Student: The target is a CpsB/CapC family capsule biosynthesis tyrosine phosphatase from Lactobacillaceae: MTLVDIHCHILPGIDDGSKDWKTSLKLARDAVKDGVTHAVCTPHTLNGRYLNHKEDVIKLTDEYQERLKEAGIPLTVFPGQEVRISGDLPKALEDDDILFLDEDGRYMLLEFPSDDV

The starting design is a 72-residue minibinder: RPLLGGGTLVVEIEEEEEDDDDFLDLTFAIADRAGAERVRAHLERNLPDYDIYDVTVDDDARTIRFRLRRRR

Here is the predicted structure of the unmutated complex.
Amino acid sequence: MTLVDIHCHILPGIDDGSKDWKTSLKLARDAVKDGVTHAVCTPHTLNGRYLNHKEDVIKLTDEYQERLKEAGIPLTVFPGQEVRISGDLPKALEDDDILFLDEDGRYMLLEFPSDDV
Amino acid sequence: RPLLGGGTLVVEIEEEEEDDDDFLDLTFAIADRAGAERVRAHLERNLPDYDIYDVTVDDDARTIRFRLRRRR
Repeated sequence: MTLVDIHCHILPGIDDGSKDWKTSLKLARDAVKDGVTHAVCTPHTLNGRYLNHKEDVIKLTDEYQERLKEAGIPLTVFPGQEVRISGDLPKALEDDDILFLDEDGRYMLLEFPSDDV
Repeated sequence: RPLLGGGTLVVEIEEEEEDDDDFLDLTFAIADRAGAERVRAHLERNLPDYDIYDVTVDDDARTIRFRLRRRR
């Protein structure tokens, strides 16, 4: 049975989700307990507070996958981003600095400000 | 599964429009008109260099497509 989580903040130290590897591994175990088998790690980016480039997210996600295997946690992880809509978004797309949810590069997570008046 | 509210949506971006820096083509899975109007307001506010020149509703797919063009 495959259950995919496409929106989670479980990479350590790059946004407000997880502060360290211990926390990231605990979050992964909790996800597996809830039946999740695959997760796209989607840290905040382009929101004026966090700037997490595509290459950096990929590197950290690869390390996370190694640590999950070493800990015996059966979770498959993929790199992604939760991208805040902003004037910087078109340039980031042009520069190929955006991670998508899918292999074909058609779907992304786009964050809107709740109170940006 | 696309989500509304809470500030984050799954958005489809058309590949061929990505080769043209003046255009953005964004498709949202939005369940109602109030959600669509909130998205329009956010697009206008947060992408000031772009104009929305077309909005297409697909009731069967339950999607709304916004086509934007960079202002001159």

What is the site like?

Tutor: It includes a target strand from Y107 to E111, loop residues such as I85, R106 and F112, and helical L89, P90, L93 and E94. Much of it is hydrophobic. All structures and binding effects here are computed, not measured. The starting design has no reliable placement on the target.

Student: How does G6P/I13V/H42Q stack up against the start?

Tutor: It is predicted to be ahead, and becomes the best design so far. The binder now has a defined pose. Its V13 rests against target F100 and M108, with a backbone hydrogen bond to R106. Binder Q42 meets target F112, while binder P6 has no lasting contact. No single change can be credited.

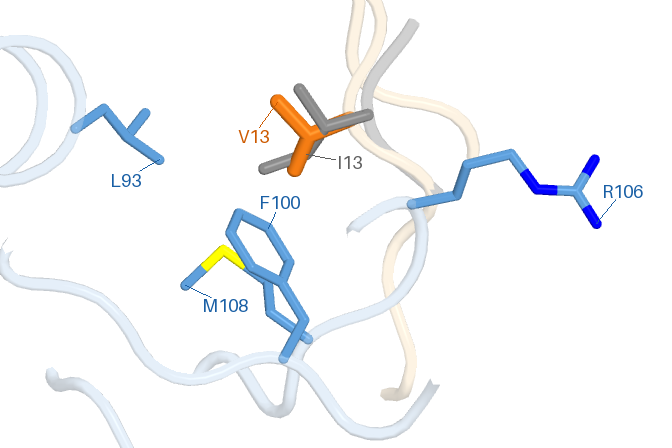
I13V near target L93, F100, R106 and M108, with the old side chain gray, the new one orange and target residues blue. In every panel, a dashed line is a polar contact in that particular model; the discussion ignores those that don't recur across predictions.

Student: Is L24T likely to harm binding?

Tutor: No, it is likely neutral, and is not kept. Binder L24 grazes target P90 and L93, and threonine grazes only L93, so there may be little to lose.

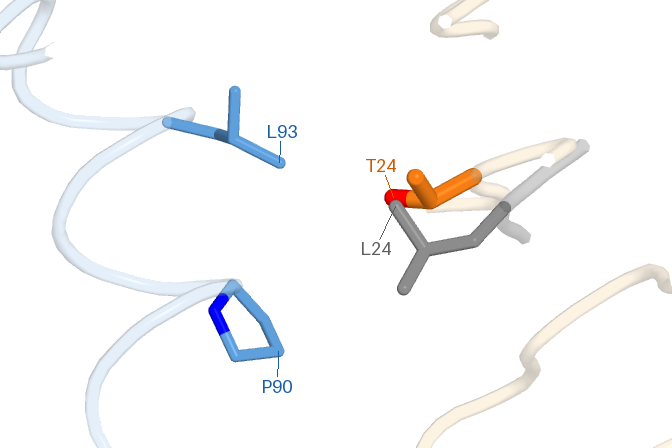
L24T beside target P90 and L93.

Student: Is V10A/L24A/F28Y likely to strengthen binding?

Tutor: No, it is predicted to weaken it greatly, and is dropped. Binder V10 sits against target L101 and Y107, and binder F28 against target L110 and F112, but the variant has no reliable pose. The alanines remove hydrophobic bulk and tyrosine brings a hydroxyl to a nonpolar patch; either could hurt.

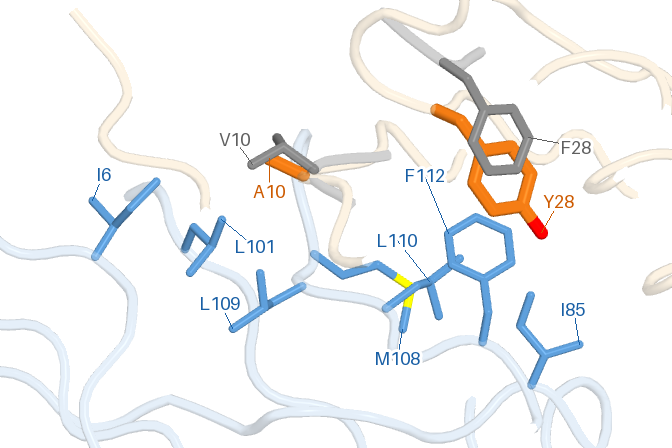
V10A/F28Y among target I6, I85, L101, M108, L109, L110 and F112.

Student: What happens with E12D/R38Q/V39Y?

Tutor: Predicted binding deteriorates, so these are left out. Beforehand, binder E12 lies against target R106 and Y107, binder V39 meets target F112, and binder R38 has no stable partner. Afterwards the placement is uncertain. Aspartate may be too short, or tyrosine too bulky.

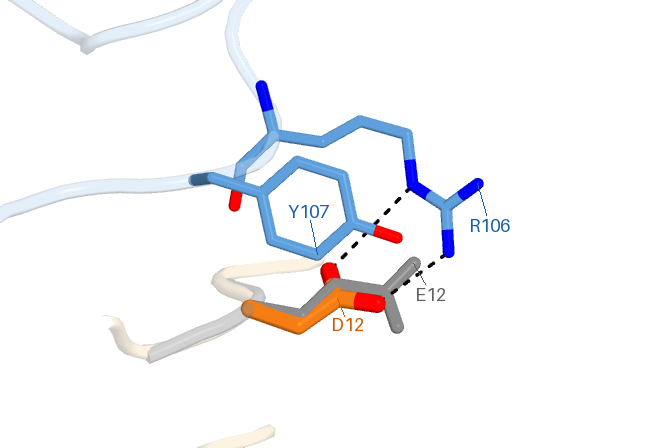
E12D beside target R106 and Y107.

Student: Is the L26F/N46E/D60R variant a stronger binder?

Tutor: Yes, it is modelled as stronger, and all three carry forward. Binder F26 reaches target L93, where leucine made no lasting contact. Binder E46 keeps asparagine's contact with target I85 and backbone bond to G87, and adds P113. Binder position 60 stays out of contact. Greater reach at 26 or 46 plausibly helps.

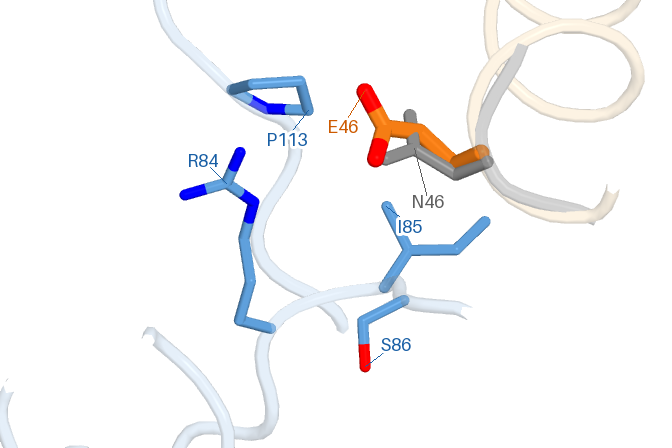
N46E near target R84, I85, S86 and P113.

Student: Does R1A/E12N/F28M favour or disfavour binding?

Tutor: It strongly disfavours predicted binding and is discarded. Binder R1 has no regular partner, but E12 touches target Y107 and binder F28 covers target L110 and F112. The variant cannot be placed reliably. Flexible methionine may replace the flat ring poorly, though E12N could also be responsible.

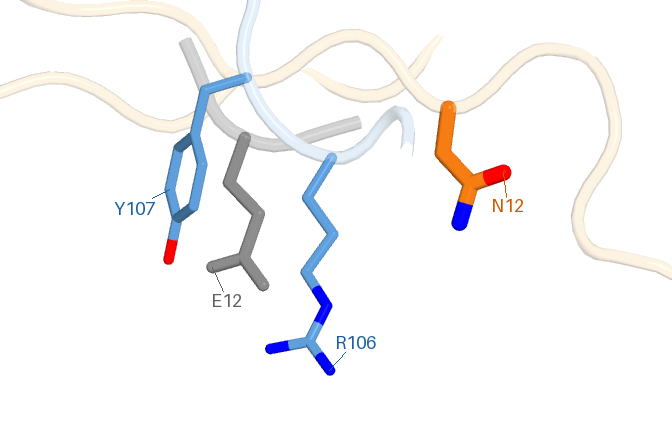
E12N near target R106 and Y107, with the variant laid onto the earlier design's pose.

Student: How does L43K compare with the best design so far?

Tutor: It is predicted to fall far behind, and is not kept. Binder L43 only brushes target I85, yet lysine leaves no dependable pose. So light a contact hardly explains that. Perhaps leucine supports the binder's own core, where a charge would be costly.

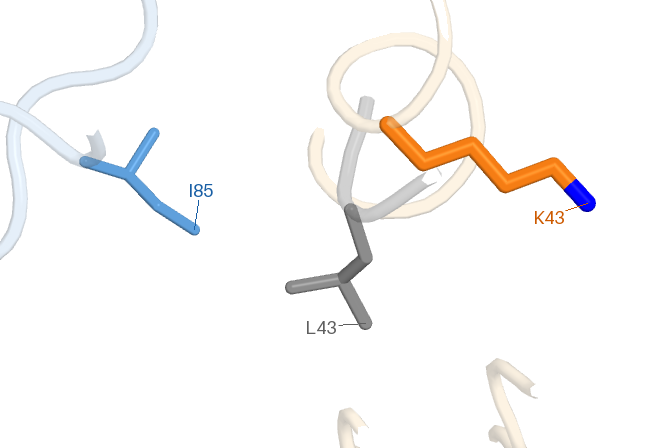
L43K beside target I85.

Student: Is P6G/G7I/E46N likely to be harmful?

Tutor: No, it is expected to be neutral, and is not adopted. Binder G6 only skims the target. Binder I7 keeps the backbone bond to target F112 and adds packing there. Binder N46 loses target P113 but retains I85 and the G87 bond. Small gains and losses may cancel.

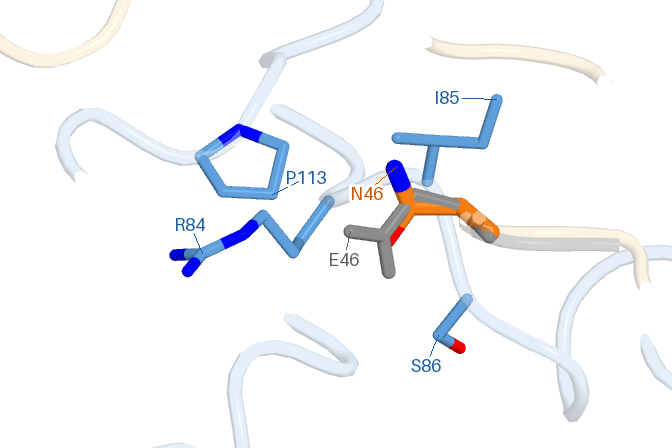
E46N near target R84, I85, S86 and P113.

Student: Is P2N/L4N/V39I likely to strengthen binding?

Tutor: No, the prediction is neutral, so the design stays as it is. Binder position 2 remains unengaged, position 4 loses a backbone hydrogen bond to target S114, and binder position 39 loses a faint touch on target F112. Those contacts seem to matter little here.

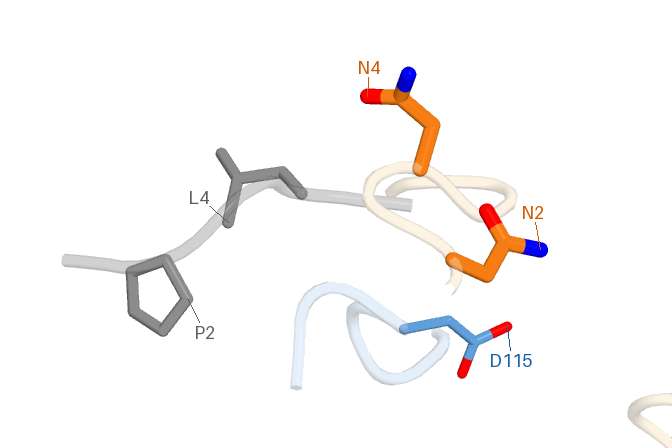
P2N/L4N near target D115, with the old binder laid onto the new pose.

Student: What happens when the binder carries V11A/D22R/D51E?

Tutor: Predicted binding improves, and all three are kept. Unlike the aspartate, binder R22 forms a salt bridge with target E94 and a hydrogen bond to the P90 backbone. Binder D21 no longer sits near the like-charged target E94. Binder A11 keeps its backbone bond to target M108 but gives up L110, while binder F26 gains target L89 and L110. Binder E51 has no steady partner, and V13 loses target F100. Better charge matching or repacking could explain the gain.

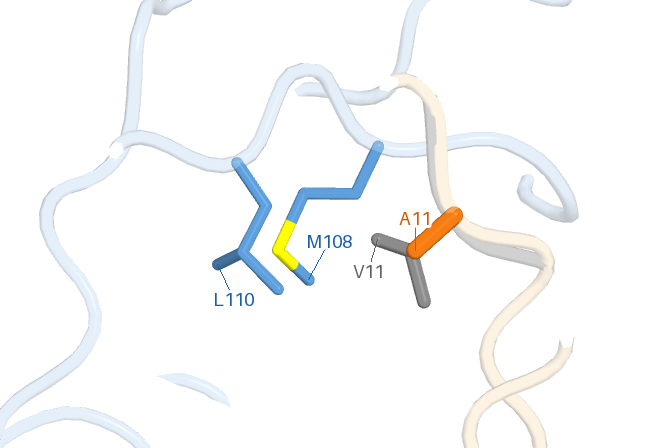
V11A beside target M108 and L110.

Student: Is the P6M/V39L variant a stronger binder?

Tutor: Yes, it is computed to be stronger, and becomes the best design so far. Binder M6 lies against target F112, which proline was not steadily touching, and binder L39 keeps valine's contact there. Fuller hydrophobic cover of that ring may outweigh losses elsewhere, including hydrogen bonds to the backbones of target P90 and P113.

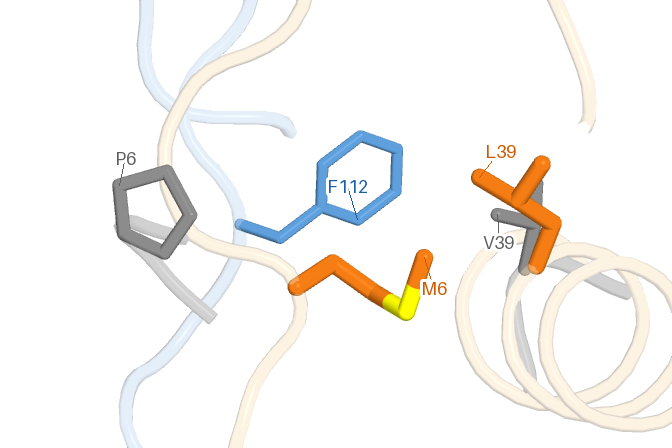
P6M/V39L around target F112, with the old binder laid onto the new pose.

Student: Does L4N alone favour or disfavour binding?

Tutor: Neither, by prediction, so leucine stays. This binder loop residue trades a glancing contact with target D115 for one with H9, suggesting a peripheral role.

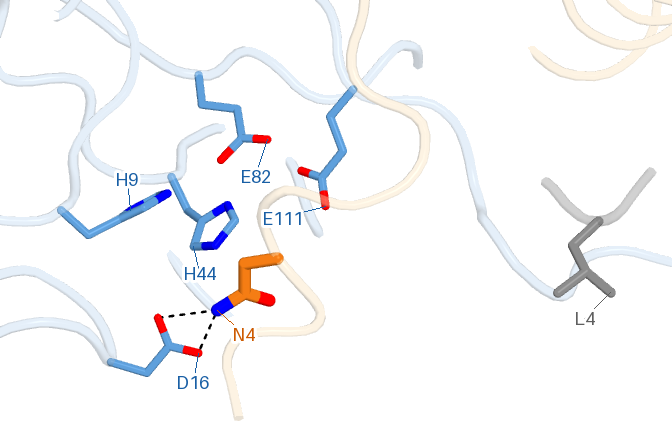
L4N with target H9, D16, H44, E82 and E111, the old binder laid onto the new pose.

Student: How does M6P/A11V/E15R stack up?

Tutor: It is predicted to be behind, and is set aside. Binder P6 loses methionine's contact with target F112. Binder V11 has the same partners as alanine, and R15 adds a hydrogen bond to the backbone of target L93. Elsewhere, binder F28 loses target L110, and binder R22 stops packing against target E94. Uncovering F112, or crowding by valine, may be the cost.

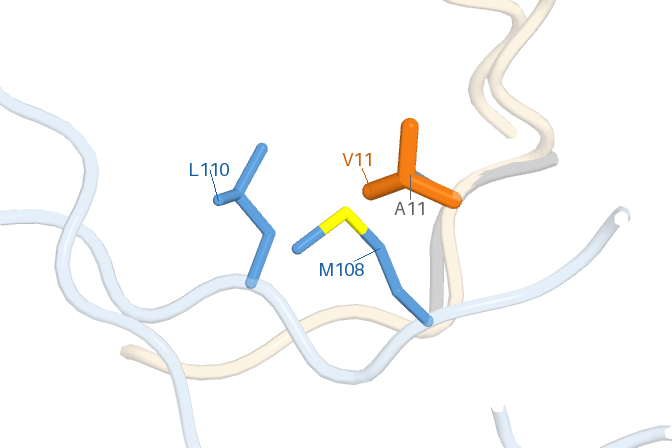
A11V beside target M108 and L110.

Student: Is L9I/A11M/F28R likely to be harmful?

Tutor: Yes, it is predicted to be very harmful, and is dropped. Binder L9 and A11 pair through their backbones with target L110 and M108, and binder F28 covers target L110 and F112. No trustworthy pose remains. Arginine would put a charge on a hydrophobic patch, and branching at 9 or bulk at 11 might disturb the pairing.

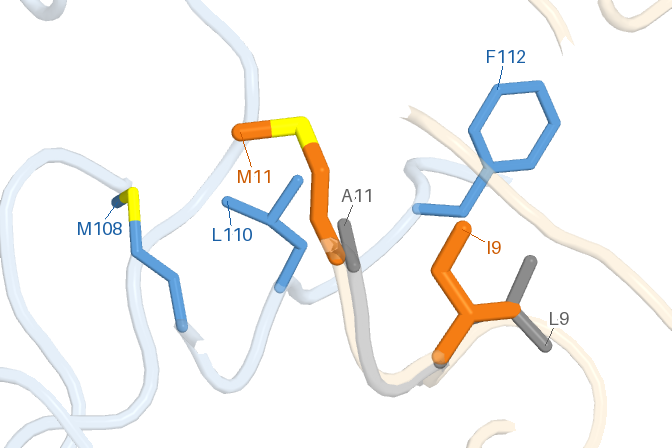
L9I/A11M near target M108, L110 and F112.

Student: Is D25N likely to strengthen binding?

Tutor: Yes, that is the prediction, and it is kept. Neither residue contacts the target steadily. Neighbouring binder L24 shifts from target P90 to L93, and binder R22 loses its packing against target E94, but the contacts do not clearly explain the gain.

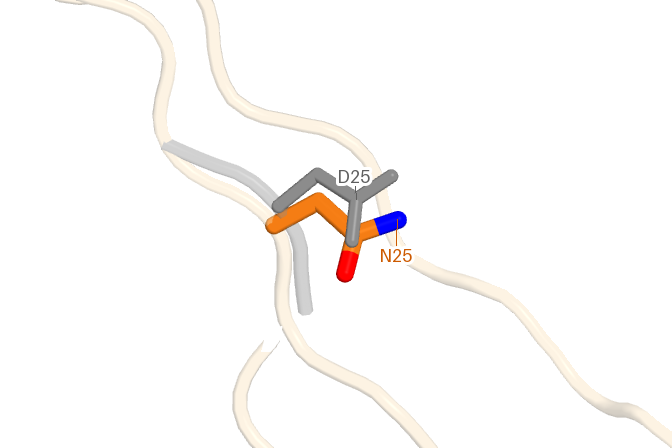
D25N, with no target residue close enough to be drawn.

Student: What happens with L4N/G7L/P48V?

Tutor: Binding is expected to deteriorate, so these are not adopted. Binder positions 4 and 48 lack stable contacts either way, and L7 keeps the backbone bond to target F112. Binder T8 loses target E111, while binder L43 gains target I85. Since L4N was neutral alone, G7L or P48V seems the likelier cause, although an earlier variant tolerated isoleucine at 7.

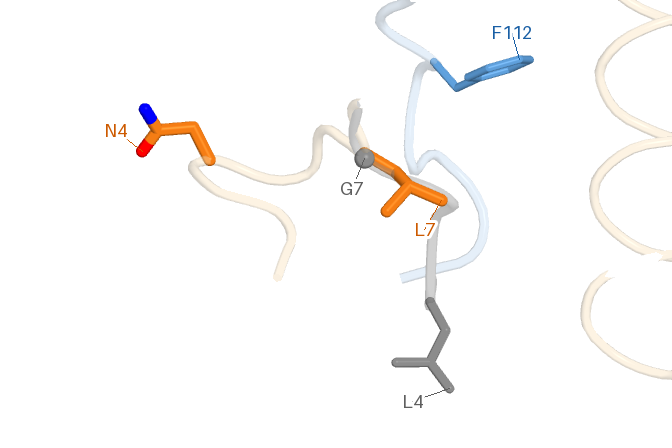
L4N/G7L with target F112.

Student: Which design comes out best overall?

Tutor: The one carrying G6M/V11A/I13V/D22R/D25N/L26F/V39L/H42Q/N46E/D51E/D60R, predicted to bind far better than the start, with a confidently modelled interface: RPLLGMGTLVAEVEEEEEDDDRFLNFTFAIADRAGAERLRAQLERELPDYEIYDVTVDDRARTIRFRLRRRR

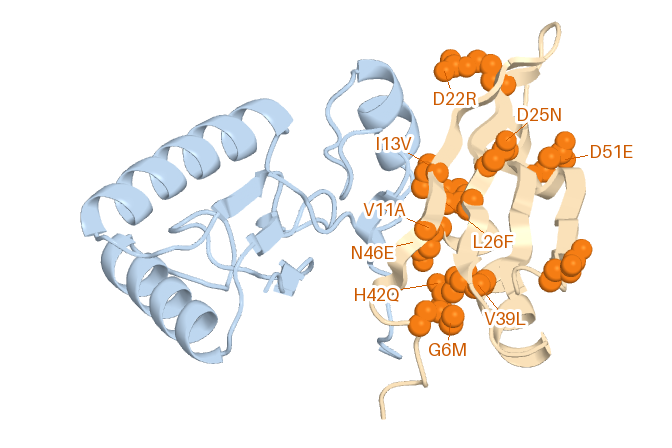
The final complex, with the target pale blue, the binder pale orange and side chains that differ from the start as orange spheres.

Student: What does this target want from a binder?

Tutor: The predictions favour pairing along the target's strand, with the backbones of binder positions 7, 9, 11 and 13 bonded to target F112, L110, M108 and R106. Along that stretch, binder T8 hydrogen-bonds to target E82, hydrophobic binder V10 meets target L101 and Y107, binder position 11 is small, and binder E12 forms a salt bridge with target R106.

They also favour hydrophobic cover: binder M6, L9, F28 and L39 around target F112, and aromatic binder F26 against target I85, L89 and L110. Binder E46 holds the loop at target I85 and G87, and less negative charge around binder positions 22 and 25 seems helpful.

They disfavour lysine at binder position 43. Variants that replace binder F28 or shorten V10 or E12 also fare poorly, although those changes always come with others.